User: What is the target, and where is its site?

Advisor: It is a DUF2288 domain-containing protein from Thiopseudomonas alkaliphila. The site spans helices, strands and loops, mixing nonpolar and charged residues. All structures and binding effects here are computed, not measured.

User: The target sequence is: MTQDVSTLYAQILGETAQISWQELEKFFAQGVLFSVDPALDLVAVAESIADDNKKQVSALMQQKKLYRLTDEEALNYQSNNQTLWAIVLSPWILVQNRSATPQ

The starting nanobody is: DVQLVESGGGLVQAGGSLRLSCAASGFPVQASAMYWGRQAPGKGREWVSDIGTIQADNYYASSVKGRFTISRDNAKNTLYLQMNNLKPEDTALYYCVKIEILRGHLEYVWGQGTQVTVSS

Co-folded model of the target and the binder:
């Protein structure tokens, strides 16, 4: 199940970190927070964006696997002071809630 | 180690052009949140331009739109700012900025800057 990863993937992995909703809340109002489906590899999604893979990114958005963070999510994260995994990739901040990761 | 080294500044006559470079190391410009800012003498820091990624255009402050062009070269890991039709009010220290998450906070990493002086 181990596979080689690209240099870009490894670099993005190193830039991936946890951050609290309290730190992210102001960016929700700006519309730059994007949720990534917990079943997906957050770093691989970020790599697709960084490589300008428009077809792959559009497909993920059409499938609701990459989408602008919803009001319901924001309310839930605020209530729980949720910690999220995040990648800052201008102009977006990609976030993923791994506490609900499928088995 | 994250480093940002700006270059390409100088003295130029009004109407002239300069191209600024921001050589980055320790992270990939291709997959990072970066922008150009400037600080004129006696004034606060001003955002100038953001580099866009997929589904996003580059963005510019209204004072420079149409005159400045941001770009990047992923192979050289370098961010650029092409400045045309320069005006005396463009005189400032120009710097590039990286945004990152460090110890649970959004942090800004700054370069030292490169001075641009536009004479009338």
């Amino acid at each position: 199940m181990t596979q080689d990863v690209s240099t870009l993937y490894a670099q993005i992995l190193g830039e991936t970190a946890q951050i609290s909703w309290q730190e992210l809340e102001k960016f929700f109002a700006q519309g730059v927070l994007f949720s990534v489906d917990p079943a997906l590899d957050l770093v691989a999604v970020a790599e697709s964006i960084a490589d300008d893979n428009k077809k792959q990114v559009s497909a993920l958005m059409q499938q609701k696997k990459l989408y602008r963070l919803t009001d319901e999510e924001a309310l839930n994260y605020q209530s729980n002071n949720q910690t999220l995994w995040a990648i800052v990739l201008s102009p977006w901040i990609l976030v993923q809630n791994r506490s609900a990761t499928p088995q | 180690d994250v480093q940002l080294v700006e270059s390409g500044g100088g003295l130029v006559q009004a109407g002239g052009s300069l191209r600024l470079s921001c050589a980055a190391s320790g992270f990939p410009v291709q997959a990072s949140a970066m922008y150009w800012g400037r600080q004129a003498p006696g004034k606060g820091r001003e955002w100038v331009s953001d580099i866009g990624t997929i589904q996003a255009d580059n963005y510019y402050a209204s004072s420079v739109k149409g005159r400045f062009t941001i770009s990047r070269d992923n192979a050289k890991n370098t961010l650029y700012l092409q400045m045309n039709n320069l005006k005396p009010e463009d005189t400032a220290l120009y710097y590039c900025v990286k945004i990152e998450i460090l110890r649970g906070h959004l942090e800004y990493v700054w370069g030292q800057g490169t001075q641009v002086t536009v004479s009338s």

Both chains are numbered sequentially, without antibody numbering. How does the binder mutation Gln30Ser, in CDR1, fare?

Advisor: Gln30 packs against target Leu8 and Ala50, hydrogen-bonding to Asp51 and the Ala50 backbone. The variant probably underperforms the start by far. No reliable pose emerges; serine may be too short for those bonds.

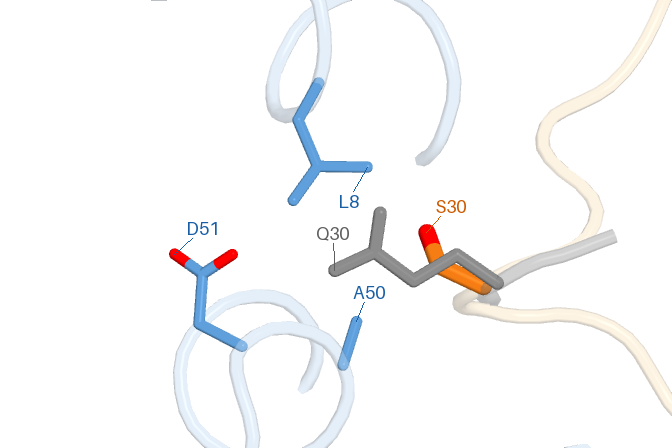
Gln30Ser, old side chain gray and new orange, with target Leu8, Ala50 and Asp51 in blue. These views use one predicted model apiece and draw its polar contacts as dashes; the discussion ignores those that don't recur across predictions.

User: Does Gln30Leu with Ile54Trp gain or lose affinity?

Advisor: Gln30 makes those same bonds, while CDR2's Ile54 touches target Asp52, Lys54 and Val57. The pair loses predicted affinity and has no dependable pose. Leucine's side chain cannot hydrogen-bond, but either mutation could be responsible.

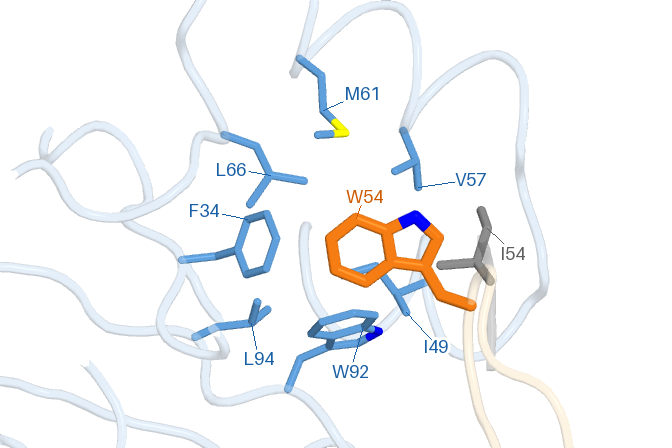
Ile54Trp with target Phe34, Ile49, Val57 and Trp92.

User: Would Gln30Tyr with Gly52Leu loosen the hold?

Advisor: Gln30 bonds to target Ala50 and Asp51; CDR2's Gly52 grazes target Ser90. Yes, the predicted hold loosens greatly. The pose is uncertain, though either larger side chain might crowd the interface.

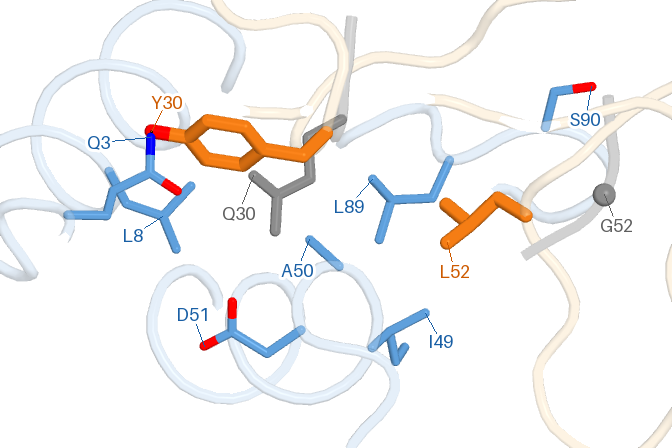
Gln30Tyr and Gly52Leu with target Leu8, Ala50, Asp51 and Ser90.

User: Say what Ile99Arg with Gly104Tyr does in CDR3.

Advisor: Ile99 rests on target Val88, and Gly104 skims target Gln18, Ile19, Ser20 and Glu23. The modelled interaction loosens sharply, without a credible pose. Buried charge or lost glycine flexibility could be the cause.

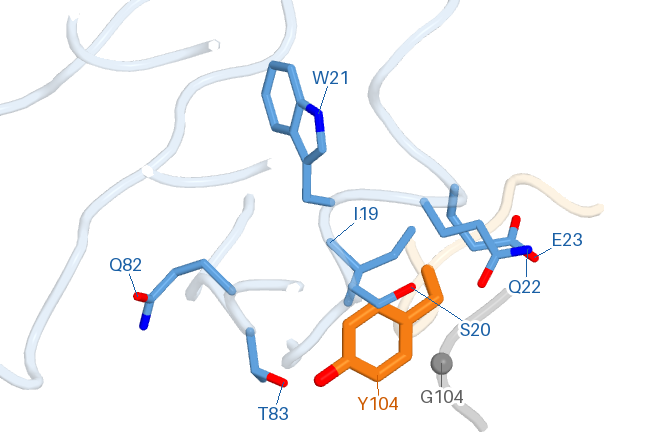
Gly104Tyr laid onto the earlier pose, with target Ile19, Ser20 and Glu23.

User: Evaluate Ile51Leu with Ile54Tyr.

Advisor: In CDR2, Ile51's backbone bonds to target Ser90, and Ile54 meets target Asp52, Lys54 and Val57. This probably outperforms the start, becoming the running best. Leu51 keeps the bond, Tyr54 trades target Asp52 for Trp92, which binder Gln55 releases, and binder Ser32 gains a backbone bond with Ser90. That bond may help, but neither mutation is isolated.

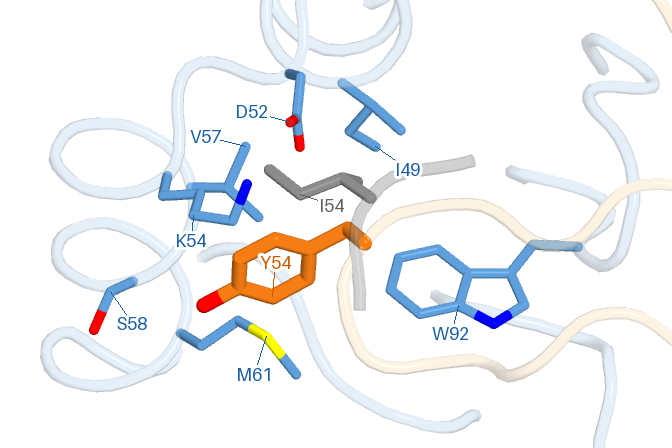
Ile54Tyr with target Lys54, Val57 and Trp92.

User: Does Tyr54Arg gain or lose affinity against that running best?

Advisor: Tyr54 lies against target Lys54, Val57 and Trp92. Predicted affinity falls. Arginine forms a salt bridge with target Asp52 but gives up that packing, and CDR1 loses some contacts. Nonpolar contact seems more valuable here than a charge pair.

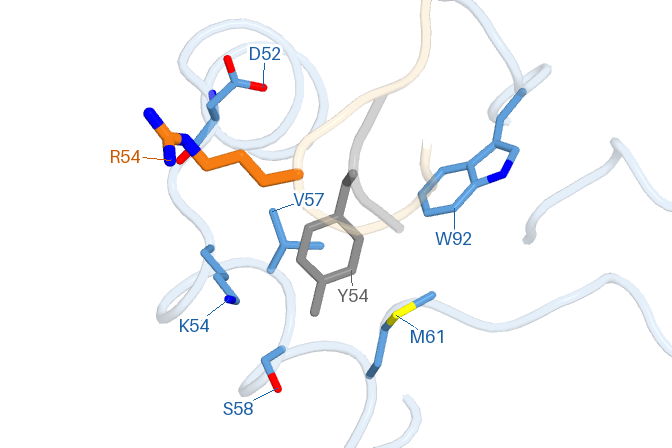
Tyr54Arg with target Asp52, Lys54 and Trp92.

User: Would Tyr54Phe loosen the hold?

Advisor: This removes the hydroxyl from the ring touching target Lys54, Val57 and Trp92. No, the predicted hold is about unchanged, so tyrosine stays. Phenylalanine reaches a nonpolar patch including target Phe34, Ile49, Met61 and Leu66; the contacts don't explain why this brings no gain.

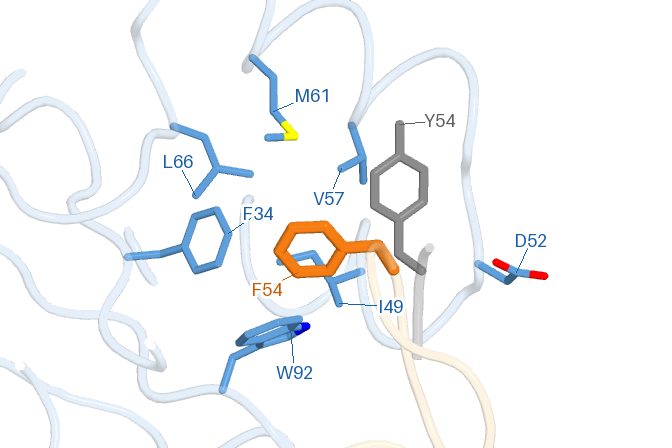
Tyr54Phe with target Phe34, Ile49, Met61 and Trp92.

User: What does Phe27Tyr with Leu106Asp do?

Advisor: CDR1's Phe27 brushes target Glu15. CDR3's Leu106 contacts target Ile19 and Phe27, its backbone bonding to Glu23. The computed interaction loosens greatly, leaving no trustworthy pose. A charge on that nonpolar patch is a plausible cause, though the tyrosine may contribute.

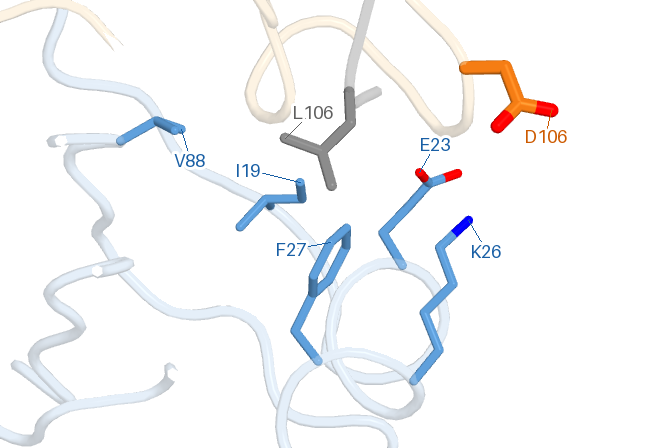
Leu106Asp laid onto the earlier pose, with target Ile19, Glu23 and Phe27.

User: How does Ile101Trp compare with the running best?

Advisor: CDR3's Ile101 nestles among target Ala17, Ile19, Ala86 and Val88. Tryptophan probably underperforms it by a wide margin. The binder cannot be placed confidently; the ring is likely too large for this spot.

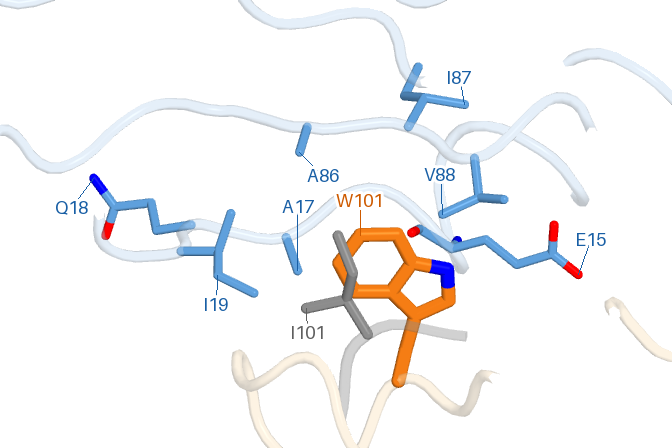
Ile101Trp with target Ala17, Ile19, Ala86 and Val88.

User: Does Ile99Leu gain or lose affinity?

Advisor: Ile99 sits on target Val88. The variant gains predicted affinity and is carried forward. Leucine keeps Val88 and adds target Phe27, although binder Ala33 leaves Val88. Branching farther from the backbone apparently fits this surface better.

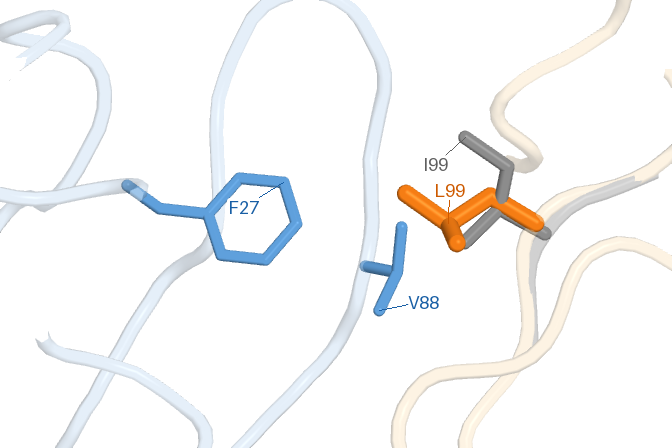
Ile99Leu with target Phe27 and Val88.

User: Would Ala31Met with Leu99Met loosen the hold?

Advisor: CDR1's Ala31 touches target Ile12, and Leu99 spans target Phe27 and Val88. Yes, a far looser hold is expected. Met99 loses Phe27. Met31 adds target Leu8, Glu15 and Ile87, but binder Pro28 and Gln30 lose packing, suggesting crowding. Either change may be costly.

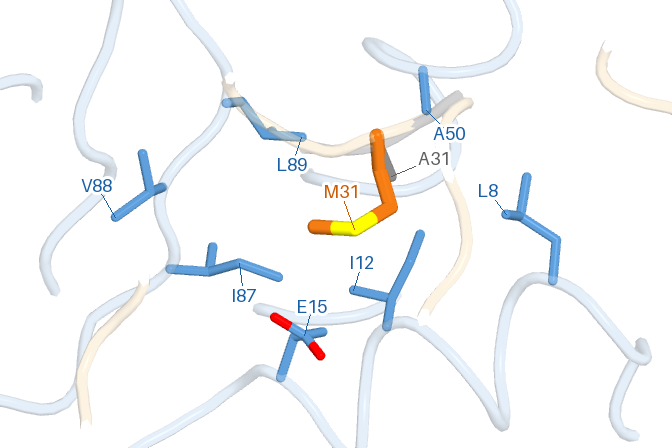
Ala31Met with target Leu8, Ile12, Glu15 and Ile87.

User: Say what Pro28Leu with Thr53Asn does.

Advisor: CDR1's Pro28 contacts target Leu8 and Gln11; CDR2's Thr53 touches target Ser90 and bonds to its backbone. The predicted interaction tightens, and both are kept. Leu28 retains proline's partners, while Asn53 keeps the bond and lies against target Pro91 and Trp92. Binder Met34 gains a backbone bond to Ser90, Gln55 replaces Tyr54 on Trp92, and binder Glu100 is no longer close to target Glu15. A better fit around Ser90 may explain it, but the credit cannot be divided.

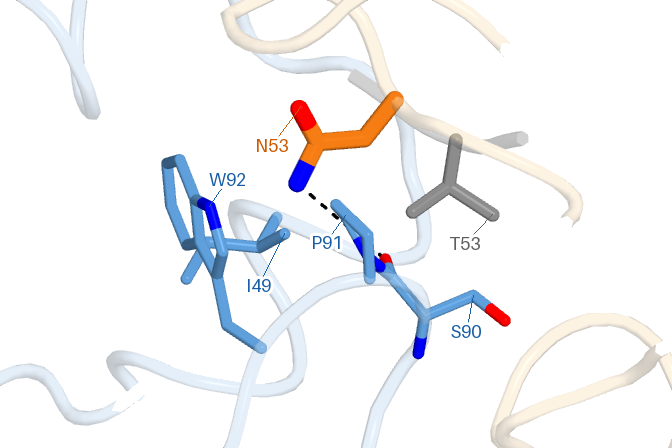
Thr53Asn with target Ser90, Pro91 and Trp92.

User: Evaluate Tyr54Ile on this running best.

Advisor: Tyr54 now leans only on target Lys54. The variant probably matches the running best, which stays. Isoleucine adds target Asp52, and binder Asn53 reaches target Ile49. The ring appears dispensable here.

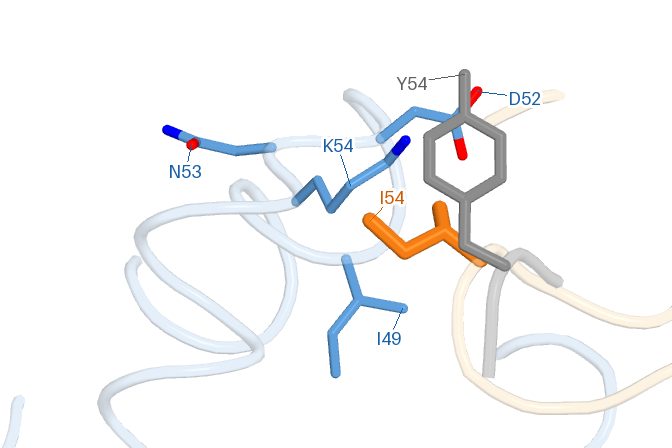
Tyr54Ile with target Ile49, Asp52 and Lys54.

User: Does Leu51Ile with Tyr54Ile gain or lose affinity?

Advisor: Leu51's backbone bonds to target Ser90, and Tyr54 touches target Lys54. Neither gain nor loss is predicted, so neither is kept. Ile51 loses the bond, while Ile54 spreads over target Asp52, Asn53, Lys54 and Val57. This undoes the fifth step, suggesting its benefit depends on the surrounding residues.

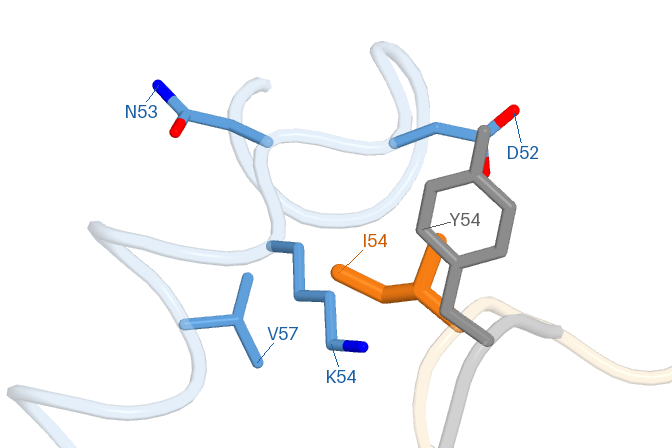
Tyr54Ile with target Asp52, Asn53, Lys54 and Val57.

User: Would Tyr54Ile with Glu100Met loosen the hold?

Advisor: Tyr54 meets target Lys54; CDR3's Glu100 has no steady partner. No, the modelled hold tightens, and both are carried forward. Ile54 touches target Asp52 and Lys54, Met100 grazes target Glu15, and binder Ala33 gains target Leu89. Since Tyr54Ile alone is neutral, Glu100Met likely makes the difference, perhaps by removing lingering repulsion from Glu15.

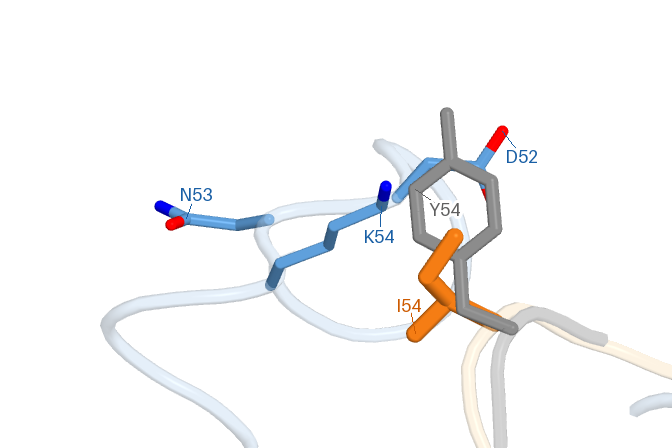
Tyr54Ile with target Asp52, Asn53 and Lys54.

User: What does Ala31Leu with Leu106Tyr do?

Advisor: Ala31 contacts target Ile12; Leu106 covers target Ile19, Phe27 and Ile93. The predicted interaction loosens severely. Tyr106 bonds to target Lys26 but abandons both isoleucines. Leu31 adds target Leu8 and Gln11, while binder Gln30 and Ser32 lose hydrogen bonds. The new contacts seemingly displace better ones, though neither mutation is isolated.

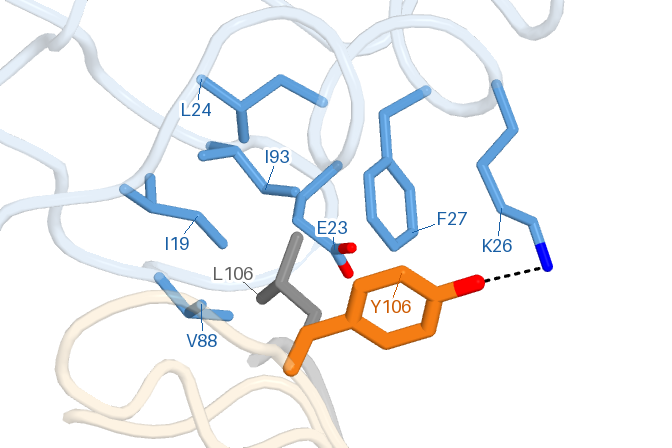
Leu106Tyr with target Ile19, Lys26, Phe27 and Ile93.

User: Which design is best overall?

Advisor: The one carrying Pro28Leu, Ile51Leu, Thr53Asn, Ile99Leu and Glu100Met, with position 54 back at isoleucine. It is predicted to bind far better than the start.

Its sequence is: DVQLVESGGGLVQAGGSLRLSCAASGFLVQASAMYWGRQAPGKGREWVSDLGNIQADNYYASSVKGRFTISRDNAKNTLYLQMNNLKPEDTALYYCVKLMILRGHLEYVWGQGTQVTVSS

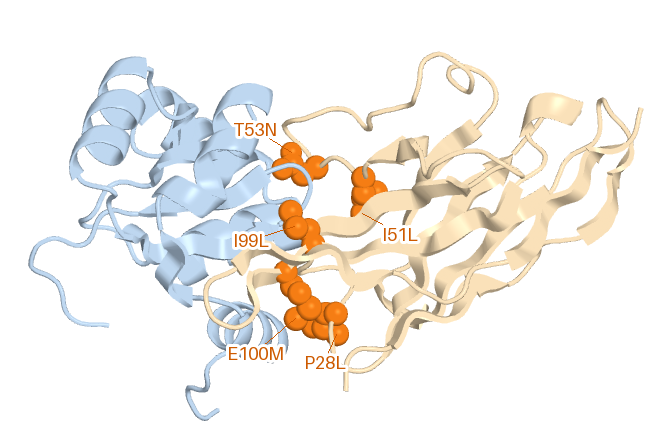
The final complex, target pale blue and binder pale orange, with side chains differing from the start as orange spheres.

User: What does this target want from a binder?

Advisor: The predictions favor medium-sized aliphatic side chains in CDR3: Leu99, Ile101 and Leu106 over target Ile19, Phe27 and Val88. Near target Glu15, which pairs with binder Lys98, they favor an uncharged residue at 100.

In CDR1 they favor hydrogen-bonding Gln30 and small Ala31, with Leu28 on target Leu8. Around target Ser90 they favor backbone hydrogen bonds and binder Asn53, while position 54 accepts isoleucine, tyrosine or phenylalanine.

They disfavor arginine at 54 and tryptophan at 101. From paired mutations, and so less certainly, they also disfavor replacing Gln30, enlarging Ala31, Gly52, Gly104 or Leu106, and placing charge at 99 or 106.